Mutating a minibinder against a putative thiol:disulphide interchange protein

The starting design was a 71-residue minibinder that lay along an exposed strand of its target, a putative thiol:disulphide interchange protein from Caldivirga, and rested its first helix near the target's C-terminus. All structures and binding effects described here came from calculation rather than experiment.

Target sequence: MSDKWVISNVGDFLSKVDKYALKIKANGNAKGFVALFYDLHCPGCALLDVDLMDYLIQLNQKGIIDIIFVDYPVHRVEKLHAKVRVLFKKNPSQFLSTLNRIYSNMIEKGELVKDIQEVSDEEAAGELQAVNECKKLAKLVKVPGTPTIMAGRYDRNTGVALFGYDGPDSVMNLIREVIFEF

Starting design: MKSFFELSEEEQKRRRKLIEKVGEVLAEDGGDEILFIPIEFVYSMPLSEEEIDNPEAIREPVEEYKKEREQ

The predicted pose of the binder on its target:
Amino acid sequence: MSDKWVISNVGDFLSKVDKYALKIKANGNAKGFVALFYDLHCPGCALLDVDLMDYLIQLNQKGIIDIIFVDYPVHRVEKLHAKVRVLFKKNPSQFLSTLNRIYSNMIEKGELVKDIQEVSDEEAAGELQAVNECKKLAKLVKVPGTPTIMAGRYDRNTGVALFGYDGPDSVMNLIREVIFEF
Amino acid sequence: MKSFFELSEEEQKRRRKLIEKVGEVLAEDGGDEILFIPIEFVYSMPLSEEEIDNPEAIREPVEEYKKEREQ
């Protein structure tokens, strides 16, 4: 079964994610985006973060891509996602460092982070709707699981999605195929 | 299949154009549905360079893919 797909109607997808997903915008007008459908207890998401998040952040800082985080909690972690989203709303750097801590604990220590103590349940409740709407969006577009990595350009209505994570080369090739021009 | 980086500049350009044109054909019904087609199918379509710019030449194999999937 192919793990890589050409997708249509990316503009419609982007209009729906603008309301609920988290976006780290590049300085200036990035020509493209990378959307990550993620779950905070997914081992593949953890490997992607440890291997490649710094690379994606470098592309973002160079003005090449926006990074979009679409919540897809398949391991019953909706509240944990809501708490991490509260950190994003305070400071995207706190969100990114918390993701790295959660995922590194899984890979390096074999430990699942189950809670973010510095975020109250009341604060998190305000983010639960967005988490659930992102999950509905992932189901609507029939994303088969996490991670799913979607790359596209804003000047096109077409993108490419990679289902699952099998190492950094597949993701870097996806970005080269879809976003970079030669 | 070769890594995209290992391809000639002409083949890279061809593949980017195919991705765009197939996505346009997938979207033609004016619906909001996001449709998917395997990228290996897209890259393996036997289209001349002139046929890539012809929506009818792209539509036929895309519609056959859709029919086979529905069965």
């Amino acid at each position: 079964m192919s793990d890589k797909w050409v997708i249509s109607n990316v503009g419609d997808f982007l209009s729906k994610v603008d309301k609920y997903a988290l976006k780290i915008k590049a300085n200036g007008n990035a020509k493209g985006f990378v959307a990550l459908f993620y779950d905070l207890h997914c081992p593949g998401c953890a490997l992607l973060d440890v291997d490649l998040m710094d690379y994606l952040i470098q592309l973002n800082q160079k003005g090449i891509i926006d990074i979009i985080f679409v919540d897809y909690p398949v391991h019953r972690v909706e509240k944990l996602h809501a708490k991490v989203r509260v950190l994003f709303k305070k400071n995207p750097s706190q969100f990114l460092s918390t993701l790295n801590r959660i995922y590194s604990n899984m890979i390096e220590k074999g430990e699942l982070v189950k809670d973010i103590q510095e975020v109250s349940d009341e604060e998190a409740a305000g983010e639960l709707q967005a988490v659930n709407e992102c999950k509905k969006l992932a189901k609507l577009v029939k994303v088969p699981g996490t991670p799913t990595i979607m790359a596209g350009r804003y000047d096109r209505n077409t993108g490419v999605a990679l289902f699952g994570y099998d190492g950094p080369d597949s993701v870097m090739n996806l970005i080269r195929e879809v976003i970079f021009e030669f | 299949m070769k890594s995209f980086f290992e391809l000639s500049e002409e083949e890279q350009k061809r593949r980017r154009k195919l991705i765009e044109k197939v996505g346009e054909v997938l979207a033609e019904d004016g619906g909001d549905e996001i449709l998917f087609i395997p990228i290996e199918f897209v890259y393996s379509m036997p289209l001349s360079e002139e046929e890539i710019d012809n929506p009818e030449a792209i539509r036929e194999p895309v519609e056959e893919y859709k029919k086979e999937r529905e069965q």

The binder's backbone at Leu35, Ile37 and Ile39 hydrogen-bonded to the target's at Ser8, Val6 and Lys4, respectively. Binder Ile34 and Phe36 covered a hydrophobic patch around target Val141, while Arg16 and Glu20 on the first helix reached target Phe180 and Arg156. Each round mutated the current lead, initially this design, and was judged against it.

Round 1 changed arginine 16 to glutamine and glutamate 20 to tyrosine, giving a far better predicted binder that became the current lead. Binder Tyr20 traded a salt bridge with target Arg156 for ring contact with Arg156 and Thr158 and a hydrogen bond to the Val178 backbone. Binder Gln16 kept the bond to the target's Phe180 backbone, switched another from Arg176 to Glu177, and met Phe182. Both plausibly fitted this surface more closely, though their contributions could not be separated.

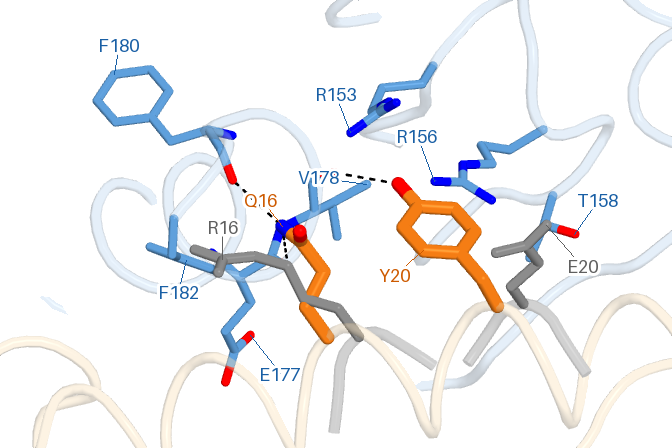
Arginine 16 to glutamine and glutamate 20 to tyrosine near target Arg156, Thr158, Glu177 and Phe182, with old side chains gray, new ones orange and target residues blue. Here and below, any dashes link polar atoms that lie close in one sampled model; some don't hold up in repeat predictions, and the text doesn't count them.

Round 2 combined phenylalanine 5 to lysine, glutamine 16 to arginine, isoleucine 34 to tryptophan and leucine 35 to serine. Computed binding went down. Binder Trp34 spread onto target Ile7, Asp12, Phe13 and Val141, and Ser35 kept the strand pairing. However, binder Lys5 lost target Met172, while positions 4, 12 and 16 left target Phe182, losses that may have outweighed the larger ring's reach.

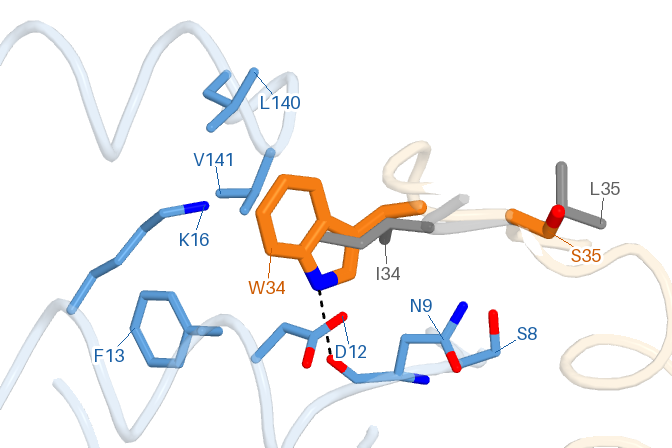
Isoleucine 34 to tryptophan and leucine 35 to serine near target Ser8, Asn9, Phe13 and Val141.

In round 3, isoleucine 39 to leucine left computed binding about level, and the lead stood. This residue of the binder's second helix slipped off target Val160 but kept its backbone bond and contact with Lys4, suggesting that either aliphatic shape served.

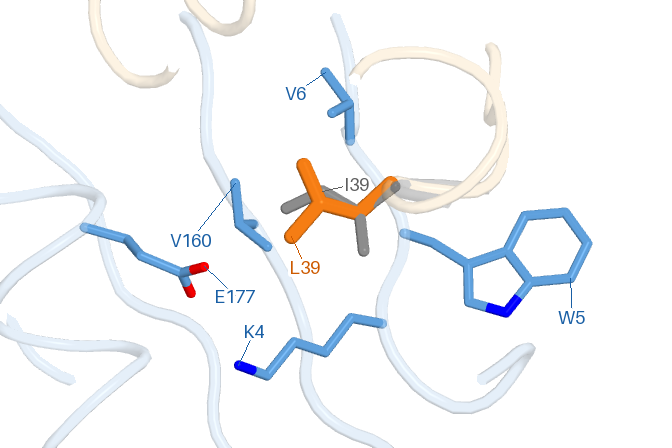
Isoleucine 39 to leucine near target Lys4, Val6 and Val160.

Round 4 made tyrosine 20 to alanine, isoleucine 34 to serine, phenylalanine 36 to tyrosine and methionine 45 to phenylalanine. The predicted effect was strongly negative. The binder could no longer be placed reliably, so its new contacts were unknown. Shrinking the side chains that had covered target Arg156 and Leu140 was a plausible cause, but no mutation could be singled out.

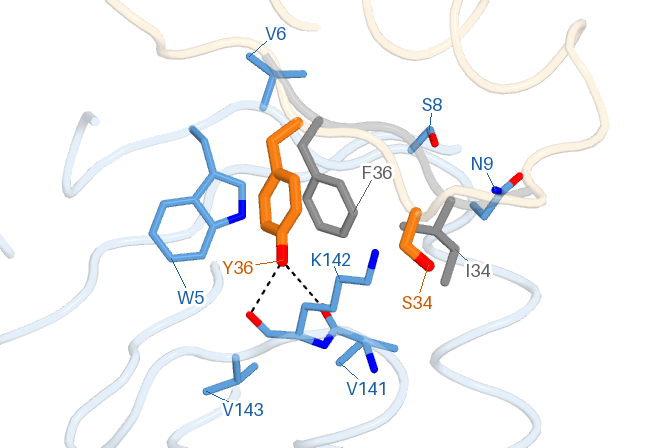
Phenylalanine 36 to tyrosine and isoleucine 34 to serine near target Trp5, Asn9, Val141 and Lys142.

With phenylalanine 5 to aspartate and tyrosine 20 to glutamate in round 5, the modelled interaction got weaker. Binder Asp5 touched target Asn173 instead of Met172 and Arg176. Binder Glu20 regained the salt bridge to target Arg156 but lost Thr158 and the Val178 hydrogen bond. An exposed ion pair, competing with water, may have been poor compensation for the missing rings.

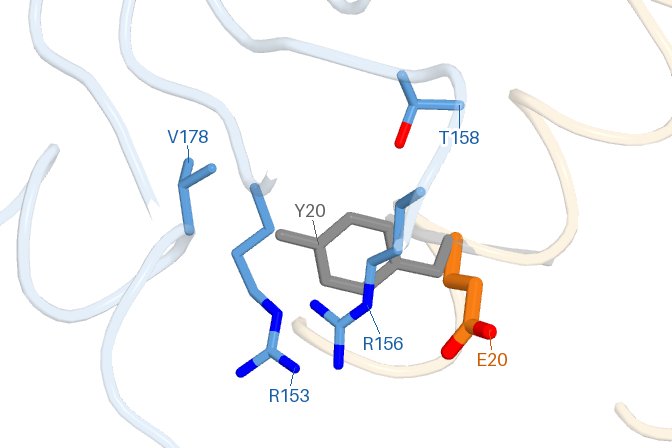
Tyrosine 20 to glutamate near target Arg153, Arg156, Thr158 and Val178.

Round 6 changed phenylalanine 36 to isoleucine, which was computed to be favorable and became the current lead. Binder Ile36 stayed against target Trp5, Ile7 and Lys142 and lost Val141, so added contact did not explain the gain. Beta-branched side chains favor strands, and isoleucine may have steadied this one while remaining hydrophobic.

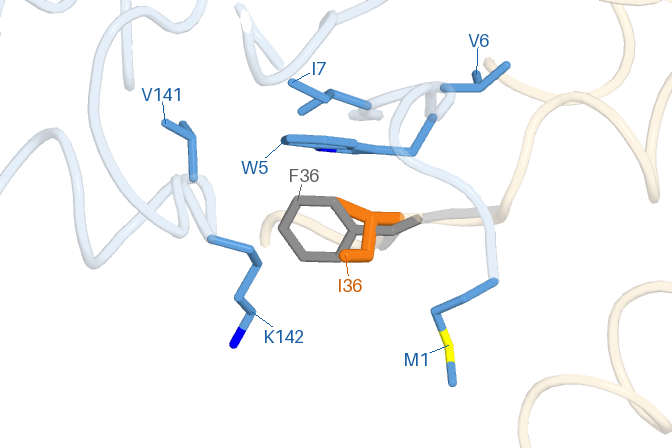
Phenylalanine 36 to isoleucine near target Trp5, Ile7, Val141 and Lys142.

Round 7, isoleucine 36 to glutamine with isoleucine 37 to glutamine, produced a much poorer predicted binder. Binder Gln36 gained a hydrogen bond to the target's Val141 backbone but lost Ile7, and Gln37 still paired with target Val6. The new bond apparently could not offset removing two hydrophobic, strand-favoring residues.

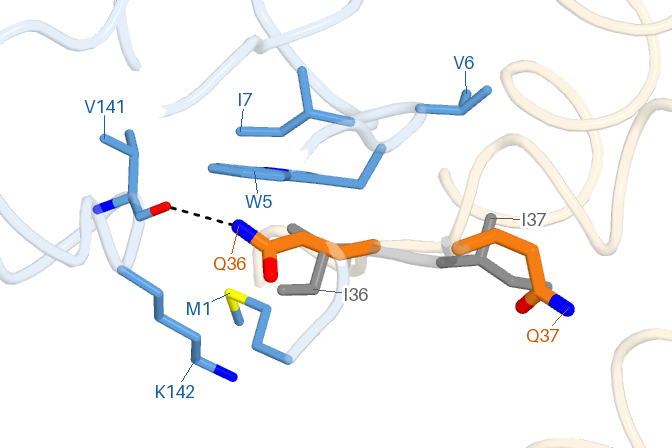
Isoleucines 36 and 37 to glutamine near target Trp5, Val6, Ile7 and Val141.

In round 8, leucine 35 to glutamate had an essentially neutral predicted effect and was not kept. Both residues bonded to target Ser8 through their backbone, which probably explained why the side chain mattered so little.

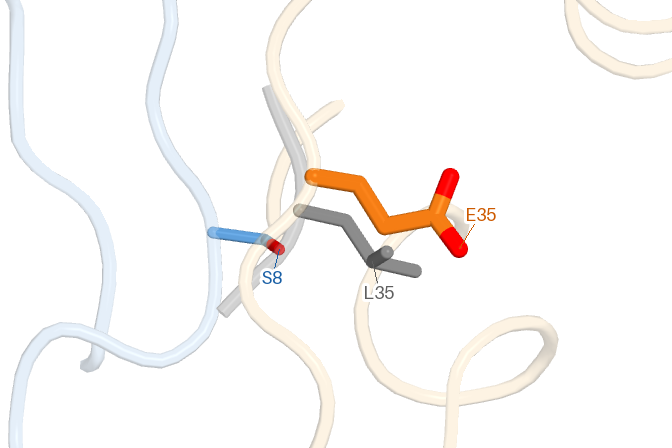
Leucine 35 to glutamate beside target Ser8.

Round 9 introduced phenylalanine 4 to tyrosine, lysine 13 to arginine, tyrosine 20 to phenylalanine and isoleucine 37 to leucine, a set computed to be unfavorable. Binder positions 4, 13 and 37 kept their partners. Binder Phe20 still lay against target Arg153, Arg156 and Thr158, but without a hydroxyl it could not hydrogen-bond to Val178. That was the clearest loss, although the other mutations may have contributed.

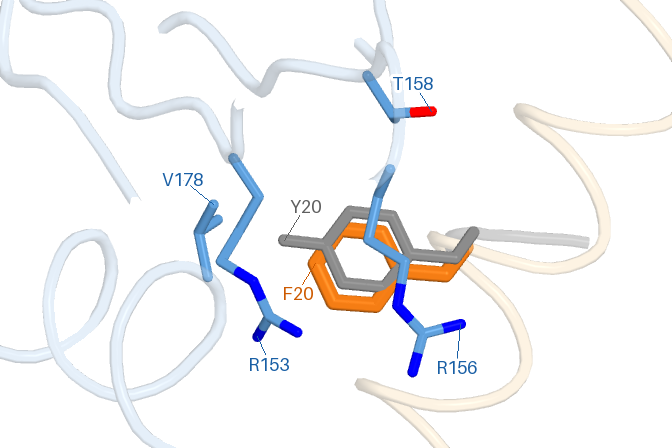
Tyrosine 20 to phenylalanine near target Arg153, Arg156, Thr158 and Val178.

Round 10 brought together glutamine 12 to leucine, isoleucine 34 to valine, leucine 35 to glutamate and isoleucine 39 to leucine. Computed binding went up, and all four entered the current lead. Binder Leu12 added target Glu177 to its Phe182 contact, and Val34 moved from target Asn9 and Leu140 to Val141 and Lys142. Nearby, binder Arg15 formed a salt bridge with target Glu177 and Gln16 bonded to Arg153, although Phe4 lost contacts. The mutations at 35 and 39 had each been neutral alone, pointing tentatively to 12 or 34.

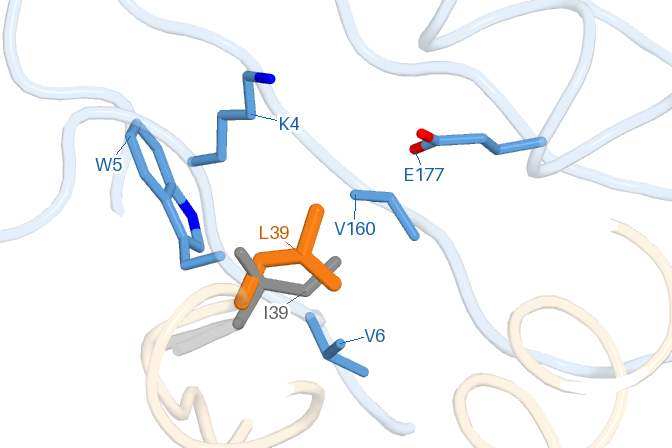
Isoleucine 39 to leucine near target Lys4, Val6, Val160 and Glu177.

Round 11 made leucine 12 to glutamine, tyrosine 20 to aspartate, valine 34 to isoleucine and glutamate 35 to glutamine, and the modelled interaction got much weaker. Binder positions 12 and 34 reverted to their earlier contacts, and 35 stayed paired. Binder Asp20 formed a salt bridge with target Arg156 but abandoned Arg153, Thr158 and Val178, again suggesting that charge could not replace the ring.

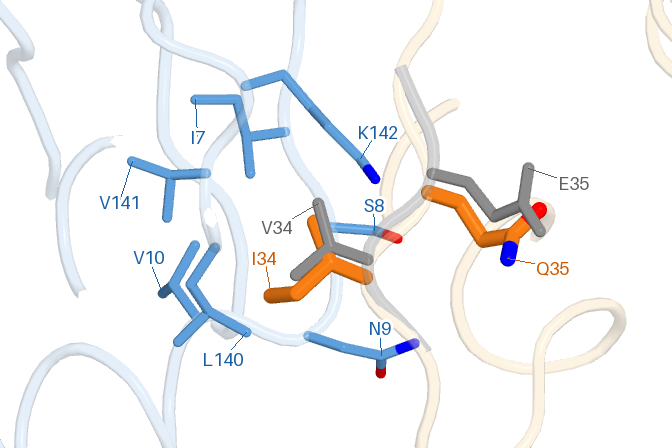
Valine 34 to isoleucine and glutamate 35 to glutamine near target Ser8, Asn9, Leu140 and Val141.

Glutamate 33 to aspartate, in round 12, hardly moved computed binding and was set aside. This binder loop residue held target Asn9 through its backbone, a bond that survived the shorter side chain.

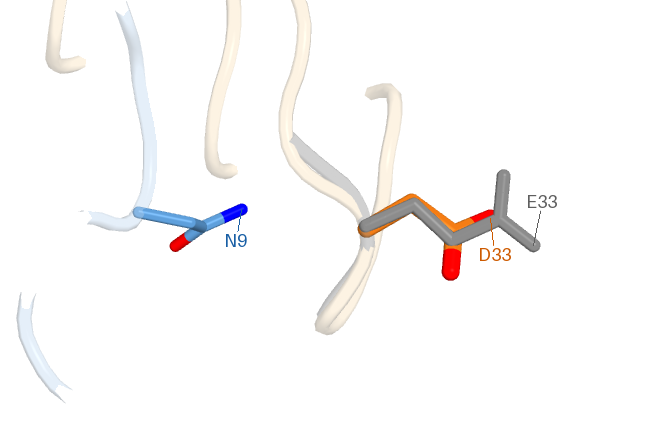
Glutamate 33 to aspartate beside target Asn9.

Round 13 combined glutamine 16 to arginine, tyrosine 20 to arginine, leucine 39 to isoleucine and glutamate 40 to aspartate. The result was a far poorer predicted binder. Binder Arg20 lost the tyrosine's bond to target Val178 and placed positive charge beside Arg156, where repulsion was likely. Binder Arg16 also lost the bond to target Arg153. Less changed at binder Ile39, which left target Val160, and at position 40, which had only grazed the target.

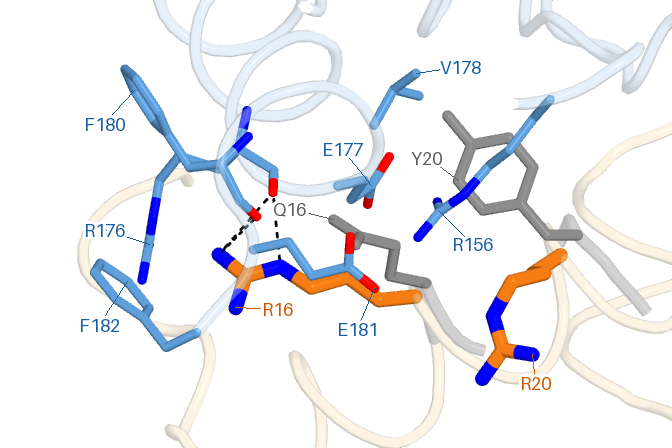
Glutamine 16 and tyrosine 20 to arginine near target Arg156, Glu177, Val178 and Phe180.

For round 14, glutamate 10 to lysine with aspartate 32 to serine, the predicted effect was negligible, and the lead remained. Binder position 10 had no lasting partner, and position 32 only brushed target Asn9 before and after.

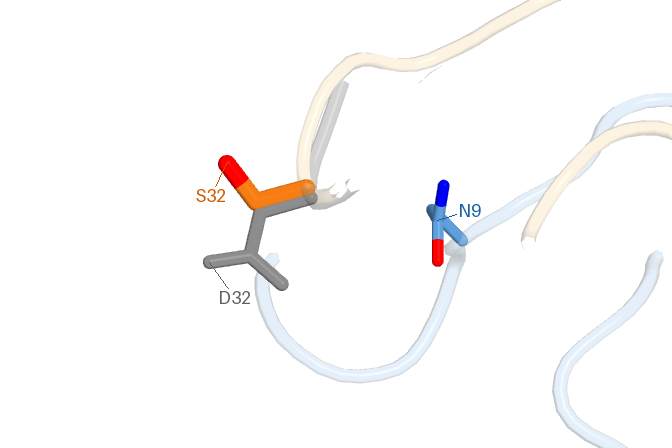
Aspartate 32 to serine beside target Asn9.

Round 15 paired glutamate 10 to lysine with glutamate 33 to aspartate and gave a comparable predicted binder, which was not adopted. Binder Lys10 again stayed clear of the interface, while Asp33 preserved the backbone bond to target Asn9.

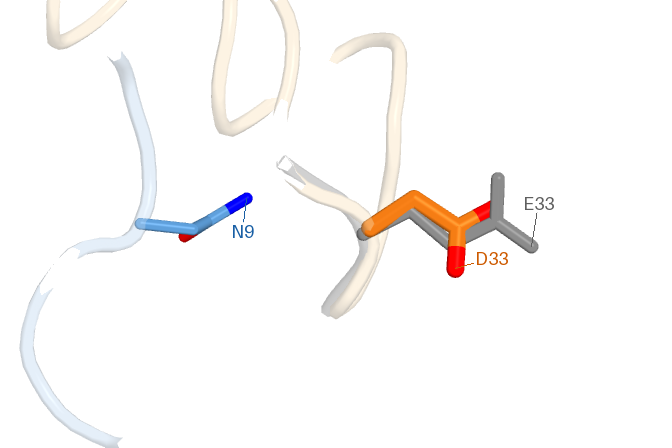
Glutamate 33 to aspartate next to target Asn9.

After phenylalanine 5 to tyrosine and glutamate 28 to lysine in round 16, the modelled interaction was about as strong, and neither was retained. In this lead, neither binder position contacted the target consistently, whichever residue it held.

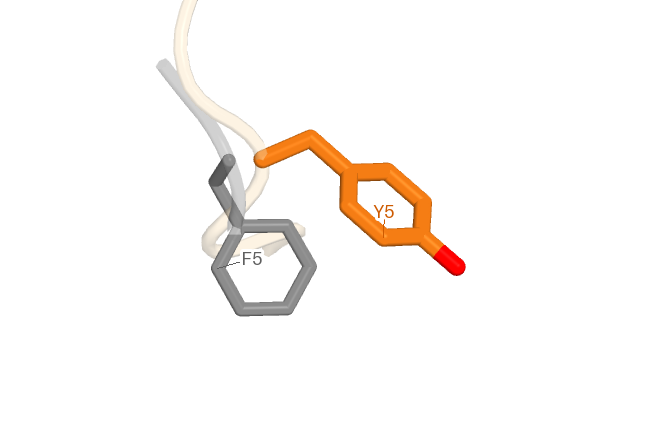
Phenylalanine 5 to tyrosine, with no target residue close enough to be drawn.

Round 17 changed glutamate 33 to leucine and leucine 39 to arginine, and computed binding went down sharply. Binder Leu33 kept its backbone bond to target Asn9. Binder Arg39 gained a salt bridge to target Glu177, but lost Val160 and crowded the positive charge of Lys4. Since losing Val160 had been tolerated in round 3, the misplaced charge seemed the likelier cause, though it was not tested alone.

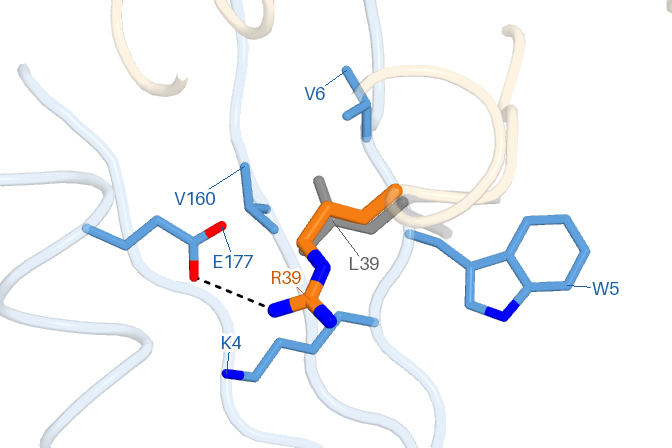
Leucine 39 to arginine near target Lys4, Val160 and Glu177.

Round 18 made leucine 12 to glutamine, glutamine 16 to arginine, valine 34 to phenylalanine and isoleucine 36 to lysine, which together were computed to be highly unfavorable. Binder Gln12 left the interface, Arg16 lost target Arg153, and the Arg15 salt bridge to target Glu177 disappeared. Binder Lys36 lost target Ile7 and brought a charge to the hydrophobic patch. Binder Phe34 spread widely, reaching target Phe13 and Leu140, but evidently did not compensate.

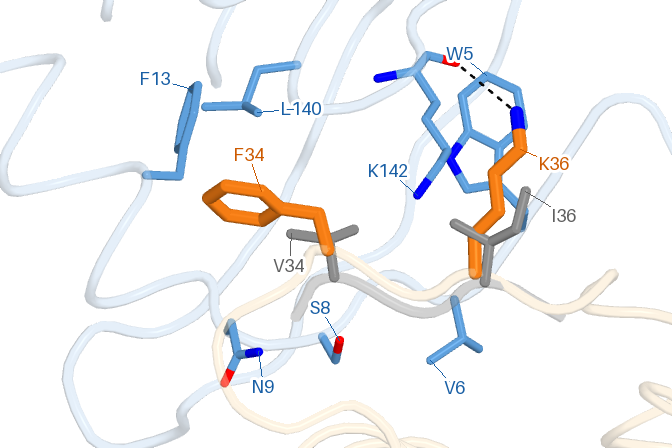
Valine 34 to phenylalanine and isoleucine 36 to lysine near target Trp5, Phe13, Leu140 and Lys142.

The best design was therefore that of round 10, a far better predicted binder than the start, with a confidently modelled interface. It carried Leu12, Gln16, Tyr20, Val34, Glu35, Ile36 and Leu39.

Final design: MKSFFELSEEELKRRQKLIYKVGEVLAEDGGDEVEIIPLEFVYSMPLSEEEIDNPEAIREPVEEYKKEREQ

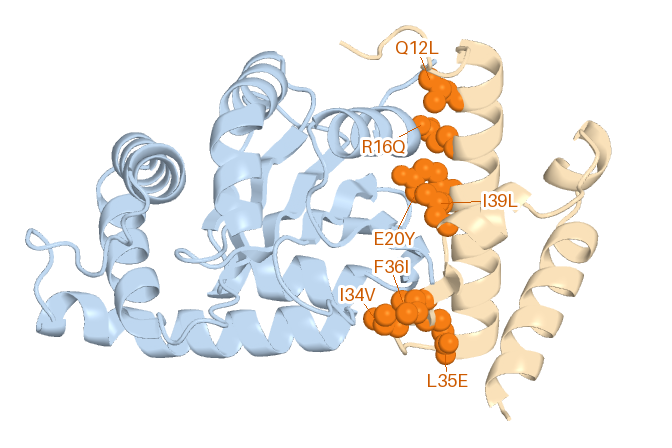
The whole final complex, with the target pale blue, the binder pale orange and side chains that differ from the start as orange spheres.

For this target, the predictions favored a binder strand paired with target Lys4 to Ser8 and carrying compact hydrophobic side chains. Isoleucine at binder position 36, against target Trp5 and Ile7, was the only gain shown by a single mutation. The best design flanked it with valine at 34 and isoleucine at 37, while 39 accepted leucine or isoleucine and 35 tolerated a charge. On the binder's first helix, the predictions favored tyrosine at 20, with its ring against target Arg156 and its hydroxyl at the Val178 backbone, alongside glutamine at 16 and leucine at 12 near target Glu177 and Phe182.

They disfavored designs that replaced binder Tyr20, restored arginine at 16, put a large aromatic at 34, made 36 and 37 polar, or set positive charge beside target Lys4 or Arg156, although this evidence came from combined mutations. Extra salt bridges or broader contact did not in themselves mark a better predicted binder.